# Substitutions in a nanobody modelled against a MazG domain

The starting design was a 113-residue nanobody (VHH), modelled against the putative catalytic core domain-containing protein of the MazG NTP pyrophosphohydrolase family from the Burkholderia cepacia complex.

Target: MIDLNAISDRHYAWVERMGWHNKTVLESLALIASEIGEAAGECLGGFSIPERFGEELADIILRCVDLAKTEGVNLNEQVAIALQETEWVTDTASERITEVLIDFGKWCNTARKTPLGPDFGAAMGKVVARVIDLAARHRIDLHTAVQLKLEKNALNGTRGRPI

Starting design: DVQLVESGGGLVQPGGSLRLSCAASESISDVIALAWYRQGPGEQRELVAVIVLQGFIYYADSVKGRFTISRDNAKNMVYLLMSNLRPEDTAVYYCNRNRPKPWGQGTQVTVSS

Structure prediction before any mutation:
């Protein structure tokens, strides 16, 4: 069972202990964009290595949950709403990652124009909902991928990866 | 045409339990998200719980810890196990999916002391 709010609380507390909460919202979005780019690269490569793709999706999730805590977003609720409201009209992984990029672009525009408000959390929820859908359709256990990434971070620290 | 038929409602005393069922006429194996909603007298329909194919589950705060959503893809069934029922849980309960179908008739749950 994936509890995005619980993952958010745990990951945020770890990042806070490491002293790495000094990024602006726009800087955080740039880092999320880089993770989406890595995931898109897996789709274009005709990926047959689900572990790599799952790791990239987990990186997107972890950056989103940290930002959700920072900005006071109830991510469980926003994702649940988005999953019921979002129309999924595409069939391929490449098309689905493109829909992630479209919704991410809308999120970025919302963040640029309206620094605070309910639209920020809703836009984040749509992006995360699409990542969850993508993982489900490719039979990626996103919960396990996130837990493995959290364990890697705890073991290795993020000092070697300051971004 | 996919049909979702709710059942299992009834009259129950506070503190009681009920298990609601939602039968789908077609396979739900590829349905990403399934949900239960409820509508109380004079109220708008509200989301109660969602279950996603890979195990993400959401509960409204008003039911968290008391209700359990589950799905059985092999039987094309979605369930809502309701425990420790309260009068405010009185409503018509509906199931639906992430590309929603027209609402069914629902199943009435009445919790009265």
């Amino acid at each position: 069972m994936i509890d995005l709010n619980a993952i958010s609380d745990r990951h945020y507390a770890w990042v806070e202990r490491m002293g790495w909460h000094n990024k602006t919202v726009l800087e955080s979005l740039a880092l999320i964009a880089s993770e989406i780019g890595e995931a898109a690269g897996e789709c274009l490569g005709g990926f047959s290595i689900p572990e790599r793709f799952g790791e990239e999706l987990a990186d997107i999730i972890l950056r989103c949950v940290d930002l959700a805590k920072t900005e006071g977003v109830n991510l469980n609720e926003q994702v649940a709403i988005a999953l019921q409201e979002t129309e999924w009209v595409t069939d391929t992984a490449s098309e689905r990652i493109t829909e992630v990029l479209i919704d991410f672009g809308k999120w970025c525009n919302t963040a640029r124009k309206t620094p605070l408000g309910p639209d920020f959390g809703a836009a984040m929820g749509k992006v995360v909902a699409r990542v969850i859908d993508l993982a489900a359709r490719h039979r990626i256990d996103l919960h396990t991928a996130v837990q493995l990434k959290l364990e890697k971070n705890a073991l290795n620290g993020t000092r070697g990866r300051p971004i | 045409d996919v049909q979702l038929v709710e059942s299992g409602g009834g009259l129950v005393q506070p503190g009681g339990s009920l298990r609601l069922s939602c039968a789908a006429s077609e396979s739900i194996s590829d349905v990403i998200a399934l949900a239960w909603y409820r509508q109380g007298p004079g109220e708008q329909r509200e989301l109660v719980a969602v279950i996603v194919l890979q195990g993400f589950i959401y509960y409204a705060d008003s039911v968290k810890g008391r209700f359990t959503i589950s799905r059985d893809n092999a039987k094309n069934m979605v369930y809502l196990l309701m425990s420790n029922l309260r009068p405010e849980d009185t409503a018509v309960y509906y199931c639906n999916r992430n590309r929603p179908k027209p609402w069914g008739q629902g199943t009435q749950v009445t919790v009265s002391s």

Residues are numbered sequentially along each chain, not by an antibody scheme. The nanobody lay along the target's N76–E85 helical stretch, with CDR2 between that helix and the target's N-terminus. Binder F56 rested against target I2, L4, V79 and L83, and binder I32 (CDR1) against target D133 and R137. Binder Y37, in the framework, hydrogen-bonded to target Q84.

All structures, and every judgment of whether binding rose, fell or held, were computed rather than measured. Each step was compared with the working design, the best obtained up to then.

## Step 1: V52F, Q54W and F56Y

When V52F, Q54W and F56Y were introduced into CDR2, predicted binding declined. V52 had grazed target L83 and I132, Q54 had lain against A136, and F56 had occupied the hydrophobic patch. The enlarged side chains may have crowded the site, but the variant could not be placed reliably and was dropped.

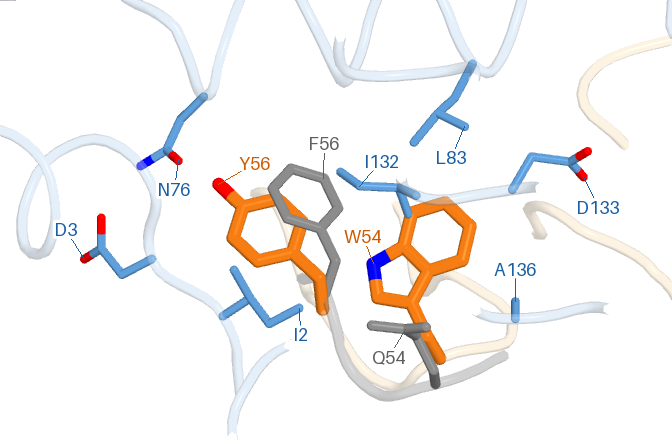
F56Y and Q54W, laid onto the earlier pose near target I2, L83 and A136, with old side chains gray, new ones orange and target residues blue. Only one of the repeated predictions is pictured each time, with dashes for its possible hydrogen bonds; some don't hold up in repeat predictions, and the text doesn't count them.

## Step 2: G55L and F56H

Per the model, binding after G55L and F56H moved downward. G55 had formed a backbone hydrogen bond with the backbone of target I2. Polar histidine plausibly suited the neighbouring hydrophobic patch less than phenylalanine, although the pose was uncertain. Neither substitution was kept.

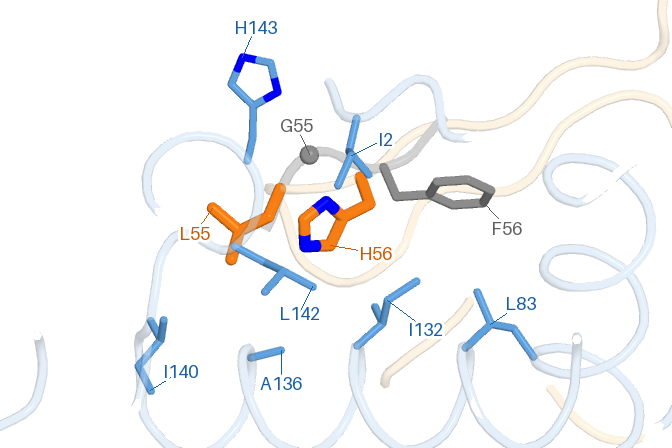
G55L and F56H near target I2, L83, I132 and A136.

## Step 3: F56L and I57G

Introducing F56L and I57G was predicted to weaken binding, and the pair was discarded. No dependable pose emerged. Leucine offers the patch less surface than a ring, and glycine removes the side chain that had covered target M1, so either could have contributed.

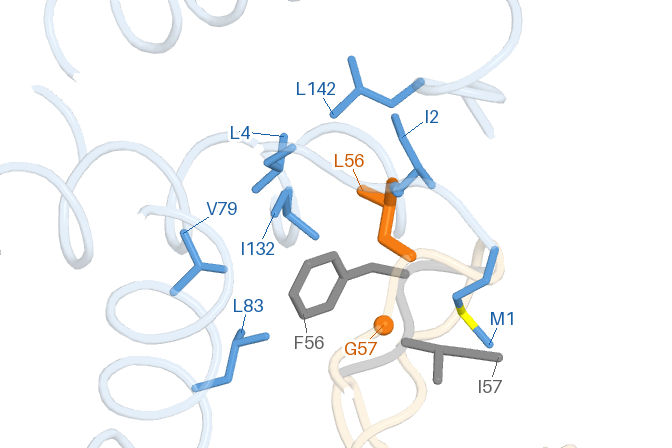
F56L and I57G near target M1, I2, V79 and L83.

## Step 4: V50I and G55S

The variant with V50I and G55S, both in CDR2, was predicted to gain affinity. V50 had only brushed target A80 and Q84, whereas the longer isoleucine settled against A80. S55 kept the backbone bond to I2. Binder V52, L53 and F56 gained contact with target L83, A136 and N76, respectively, suggesting a closer fit of the whole loop. This became the working design.

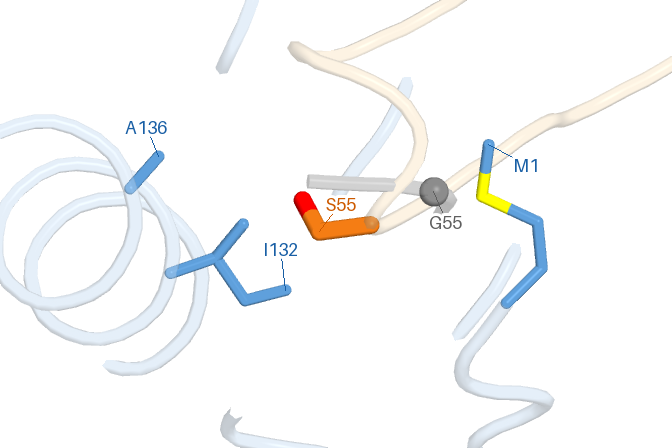
G55S near target M1, I132 and A136.

## Step 5: I57A and R99M

With I57A and R99M, computed affinity fell sharply. I57 had covered target M1. R99 in CDR3, initially salt-bridged to target E87, by now only skimmed T86 and W88. Shortening residue 57 may have cost hydrophobic contact, but without a trustworthy pose the cause stayed open. The variant was dropped.

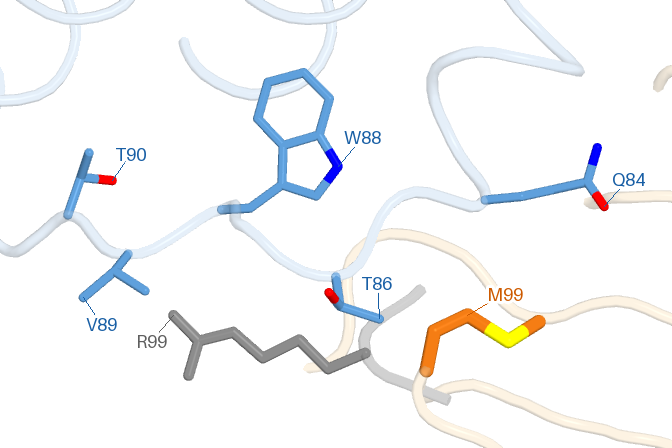
R99M, laid onto the earlier pose near target Q84, T86 and W88.

## Step 6: I50V and Q54G

The binder carrying I50V and Q54G showed a predicted loss of affinity and was set aside. Valine again barely reached target A80 and Q84, and G54 lacked even the faint contact of Q54 with M1. Binder L53 left target A136. New contacts of binder L47 with A80, and of binder K64 with D3 through a salt bridge, apparently did not compensate.

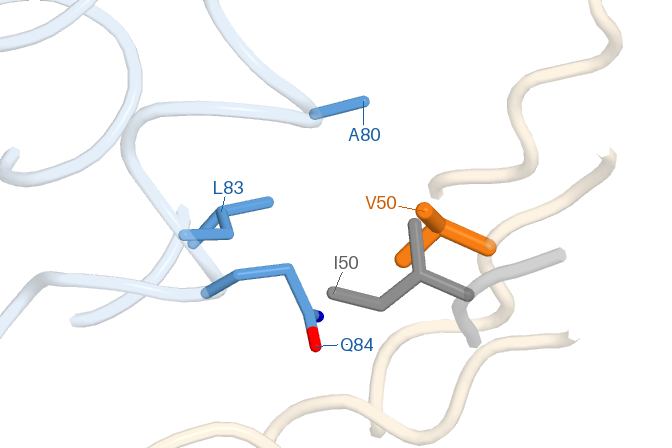
I50V near target A80, L83 and Q84.

## Step 7: S55R and R99Y

When S55R and R99Y were introduced, modelled binding declined steeply, and neither was kept. The backbone of S55 had bonded to target I2, while R99 had been peripheral. Charged arginine may have been ill-suited to the nonpolar surroundings of position 55, though no reliable pose was available to show this.

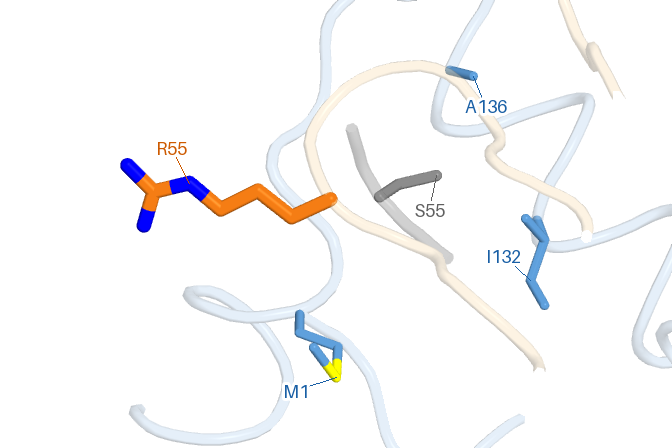
S55R near target M1, I132 and A136.

## Step 8: Q54N and F56M

Per the model, binding after Q54N and F56M moved far downward, and the pair was rejected. Q54 had hardly touched the target, whereas F56 had met I2, L4, N76, V79, A80, L83 and I132. Exchanging that rigid ring for flexible methionine was the likelier cause, although the variant's placement was uncertain.

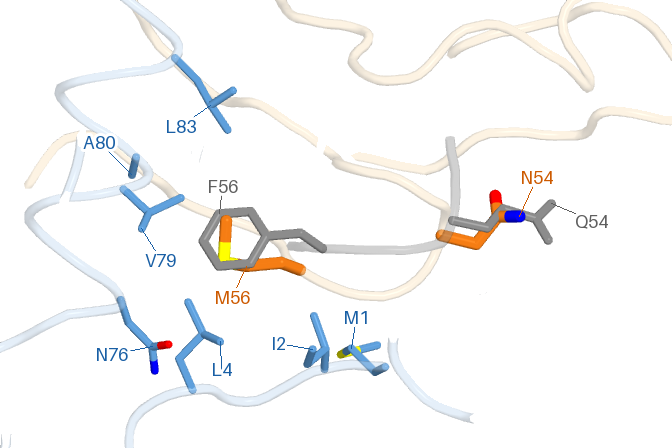
F56M and Q54N near target M1, I2, V79 and L83.

## Step 9: I32L, V52A and R99I

Introducing I32L, V52A and R99I was predicted to improve binding greatly. I32 had faced target D133, A136 and R137; leucine kept D133 and reached L83, T86 and W88, a more hydrophobic setting. The smaller A52 still touched L83. I99 lay along E85, T86 and E87, where arginine had made little contact, and binder D30 gained a salt bridge to target R137. The individual contributions could not be separated, and all three entered the working design.

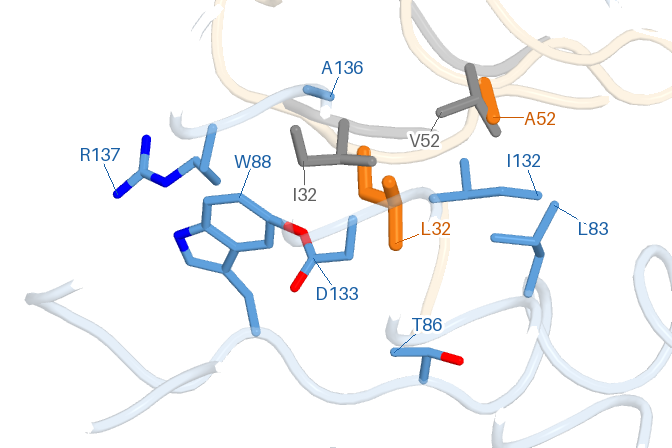
I32L and V52A near target L83, W88, D133 and R137.

## Step 10: Y58W and I99Y

The variant with Y58W and I99Y was predicted to keep about the same affinity and was not adopted. In CDR2, W58 covered target N76, E77 and A80 as tyrosine had, suggesting that either ring suited this helix face. Y99 retained only E87. Binder K101 gained a hydrogen bond to the target's Q84 backbone, while the D30 salt bridge disappeared.

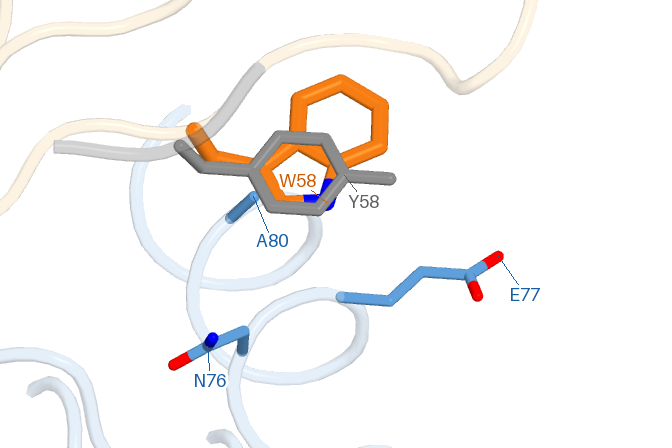
Y58W against target N76, E77 and A80.

## Step 11: L32Y and I99F

With L32Y and I99F, computed affinity fell sharply, and both were discarded. Y32 kept target L83 and D133 and hydrogen-bonded to the D133 backbone, but lost T86 and W88. F99 touched only E87. Binder A52 left target L83, and the D30 salt bridge broke. Since an aromatic residue at 99 had been tolerated in step 10, a poor fit of tyrosine at 32 seemed the likelier explanation.

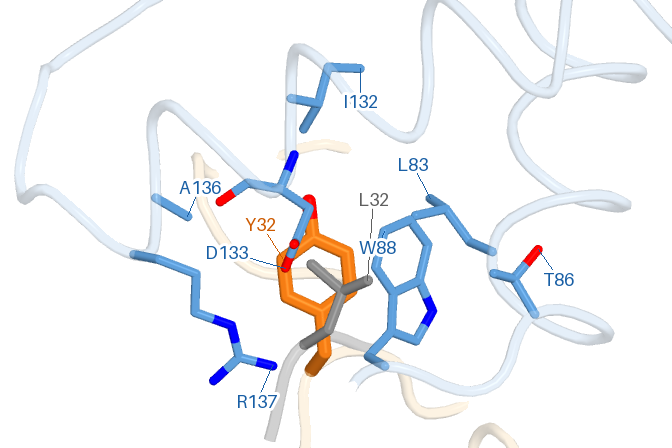
L32Y near target L83, T86, W88 and D133.

## Step 12: S55G and Y58D

The binder carrying S55G and Y58D showed a large predicted loss of affinity and was dropped. Glycine preserved the backbone bond to target I2. D58 kept N76 and A80 but lost E77, perhaps because it was shorter than tyrosine and shared the glutamate's negative charge. Binder Y37 and I99 also lost packing with target Q84 and T86, respectively.

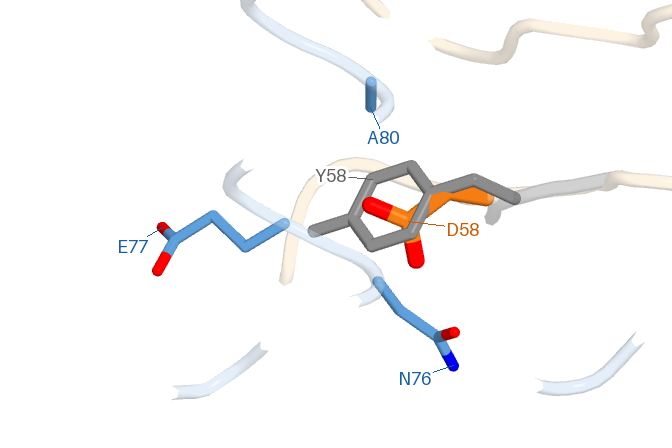
Y58D near target N76, E77 and A80.

## Step 13: Q54D and F56Y

When Q54D and F56Y were introduced, predicted binding held about steady, so the working design stood. D54, like glutamine, only grazed target M1. Y56 kept most of the hydrophobic contacts and hydrogen-bonded to N76, including its backbone, while the D30 salt bridge was lost. Tyrosine was therefore tolerated here, hinting that the decline in step 1 arose from V52F or Q54W.

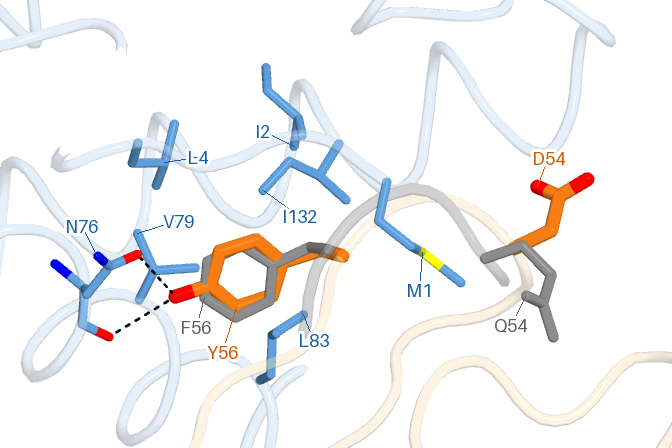
F56Y and Q54D near target M1, I2, N76 and L83.

## Step 14: Q54D and P100N

Per the model, binding after Q54D and P100N moved upward, and both entered the working design. D54 remained marginal at target M1. In CDR3, P100 had made no lasting contact, and asparagine just reached E85. Binder I99 shifted from target T86 and E87 toward Q84, and the D30 salt bridge was lost. Removing proline may have let the loop settle differently, but the contacts did not clearly explain the gain.

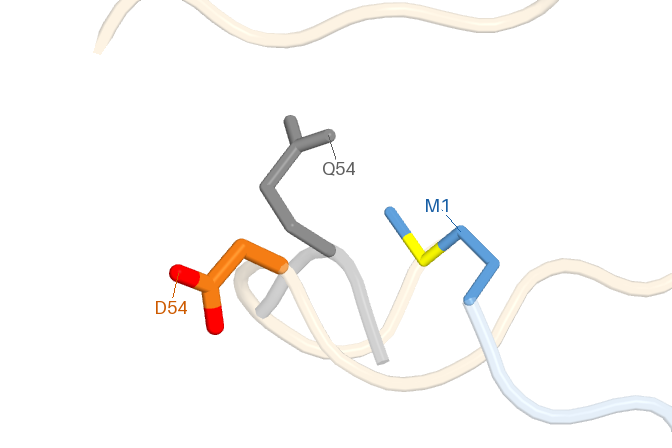
Q54D near target M1.

## Step 15: R97V and N100D

Introducing R97V and N100D into CDR3 was predicted to leave binding about the same, and neither was kept. R97 had skimmed target L83 and N100 had skimmed E85; neither replacement held a steady contact. Both positions appeared peripheral.

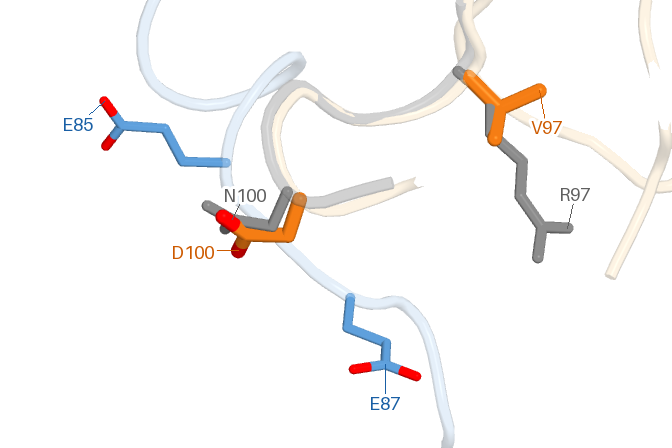
R97V and N100D near target E85 and E87.

## Step 16: S55I and I99K

The variant with S55I and I99K was predicted to keep roughly the same affinity and was not adopted. I55 preserved the backbone bond to target I2 and reached I132, A135, A136 and L142. K99, like isoleucine, bonded backbone to backbone with Q84 and lay against Q84 and E85, and it added a salt bridge to E85. Why these extra contacts brought no net gain was unclear.

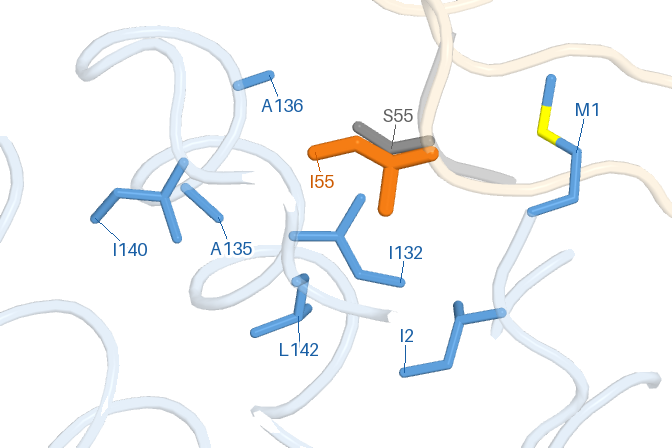
S55I near target I2, I132, A135, A136 and L142.

## The resulting design

The best design overall came from step 14 and carried I32L, V50I, V52A, Q54D, G55S, R99I and P100N. It was predicted to bind far better than the start, with a confidently modelled interface.

Final design: DVQLVESGGGLVQPGGSLRLSCAASESISDVLALAWYRQGPGEQRELVAIIALDSFIYYADSVKGRFTISRDNAKNMVYLLMSNLRPEDTAVYYCNRNINKPWGQGTQVTVSS

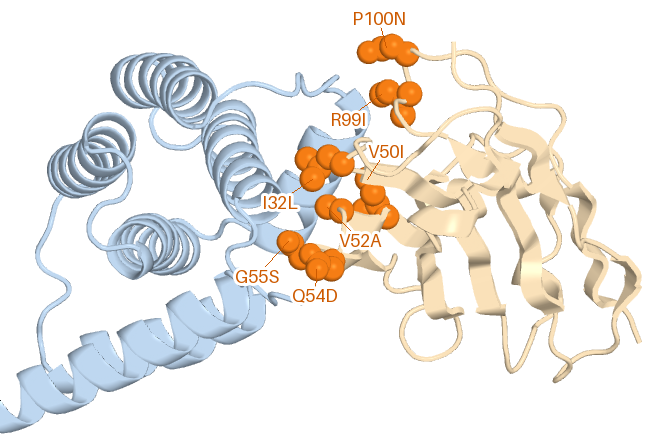
The final complex, with the target pale blue, the binder pale orange and side chains that differ from the start as orange spheres.

## What the target wants from a binder

The predictions favored an aromatic ring, phenylalanine or tyrosine, at binder position 56, against the patch formed by target I2, L4, V79, L83 and I132. They favored another, tyrosine or tryptophan, at 58, over target N76, E77 and A80. Around target L83 they favored aliphatic side chains: leucine at 32, isoleucine at 50 and alanine at 52, although each arrived alongside other substitutions.

Backbone hydrogen bonds joined binder 55 to target I2 and binder 99 to target Q84, and both positions accepted several side chains. Binder I57 covered target M1, Y37 hydrogen-bonded to target Q84, and K101 formed a salt bridge with target E87.

The predictions disfavored variants with histidine, leucine or methionine at 56, a truncated residue at 57, aspartate at 58, tyrosine at 32, arginine at 55, or bulky rings at both 52 and 54. Each was tested only in combination, so these cautions remain inferences. Added salt bridges and hydrogen bonds did not reliably raise predicted affinity, and preserving the hydrophobic fit appeared to matter more.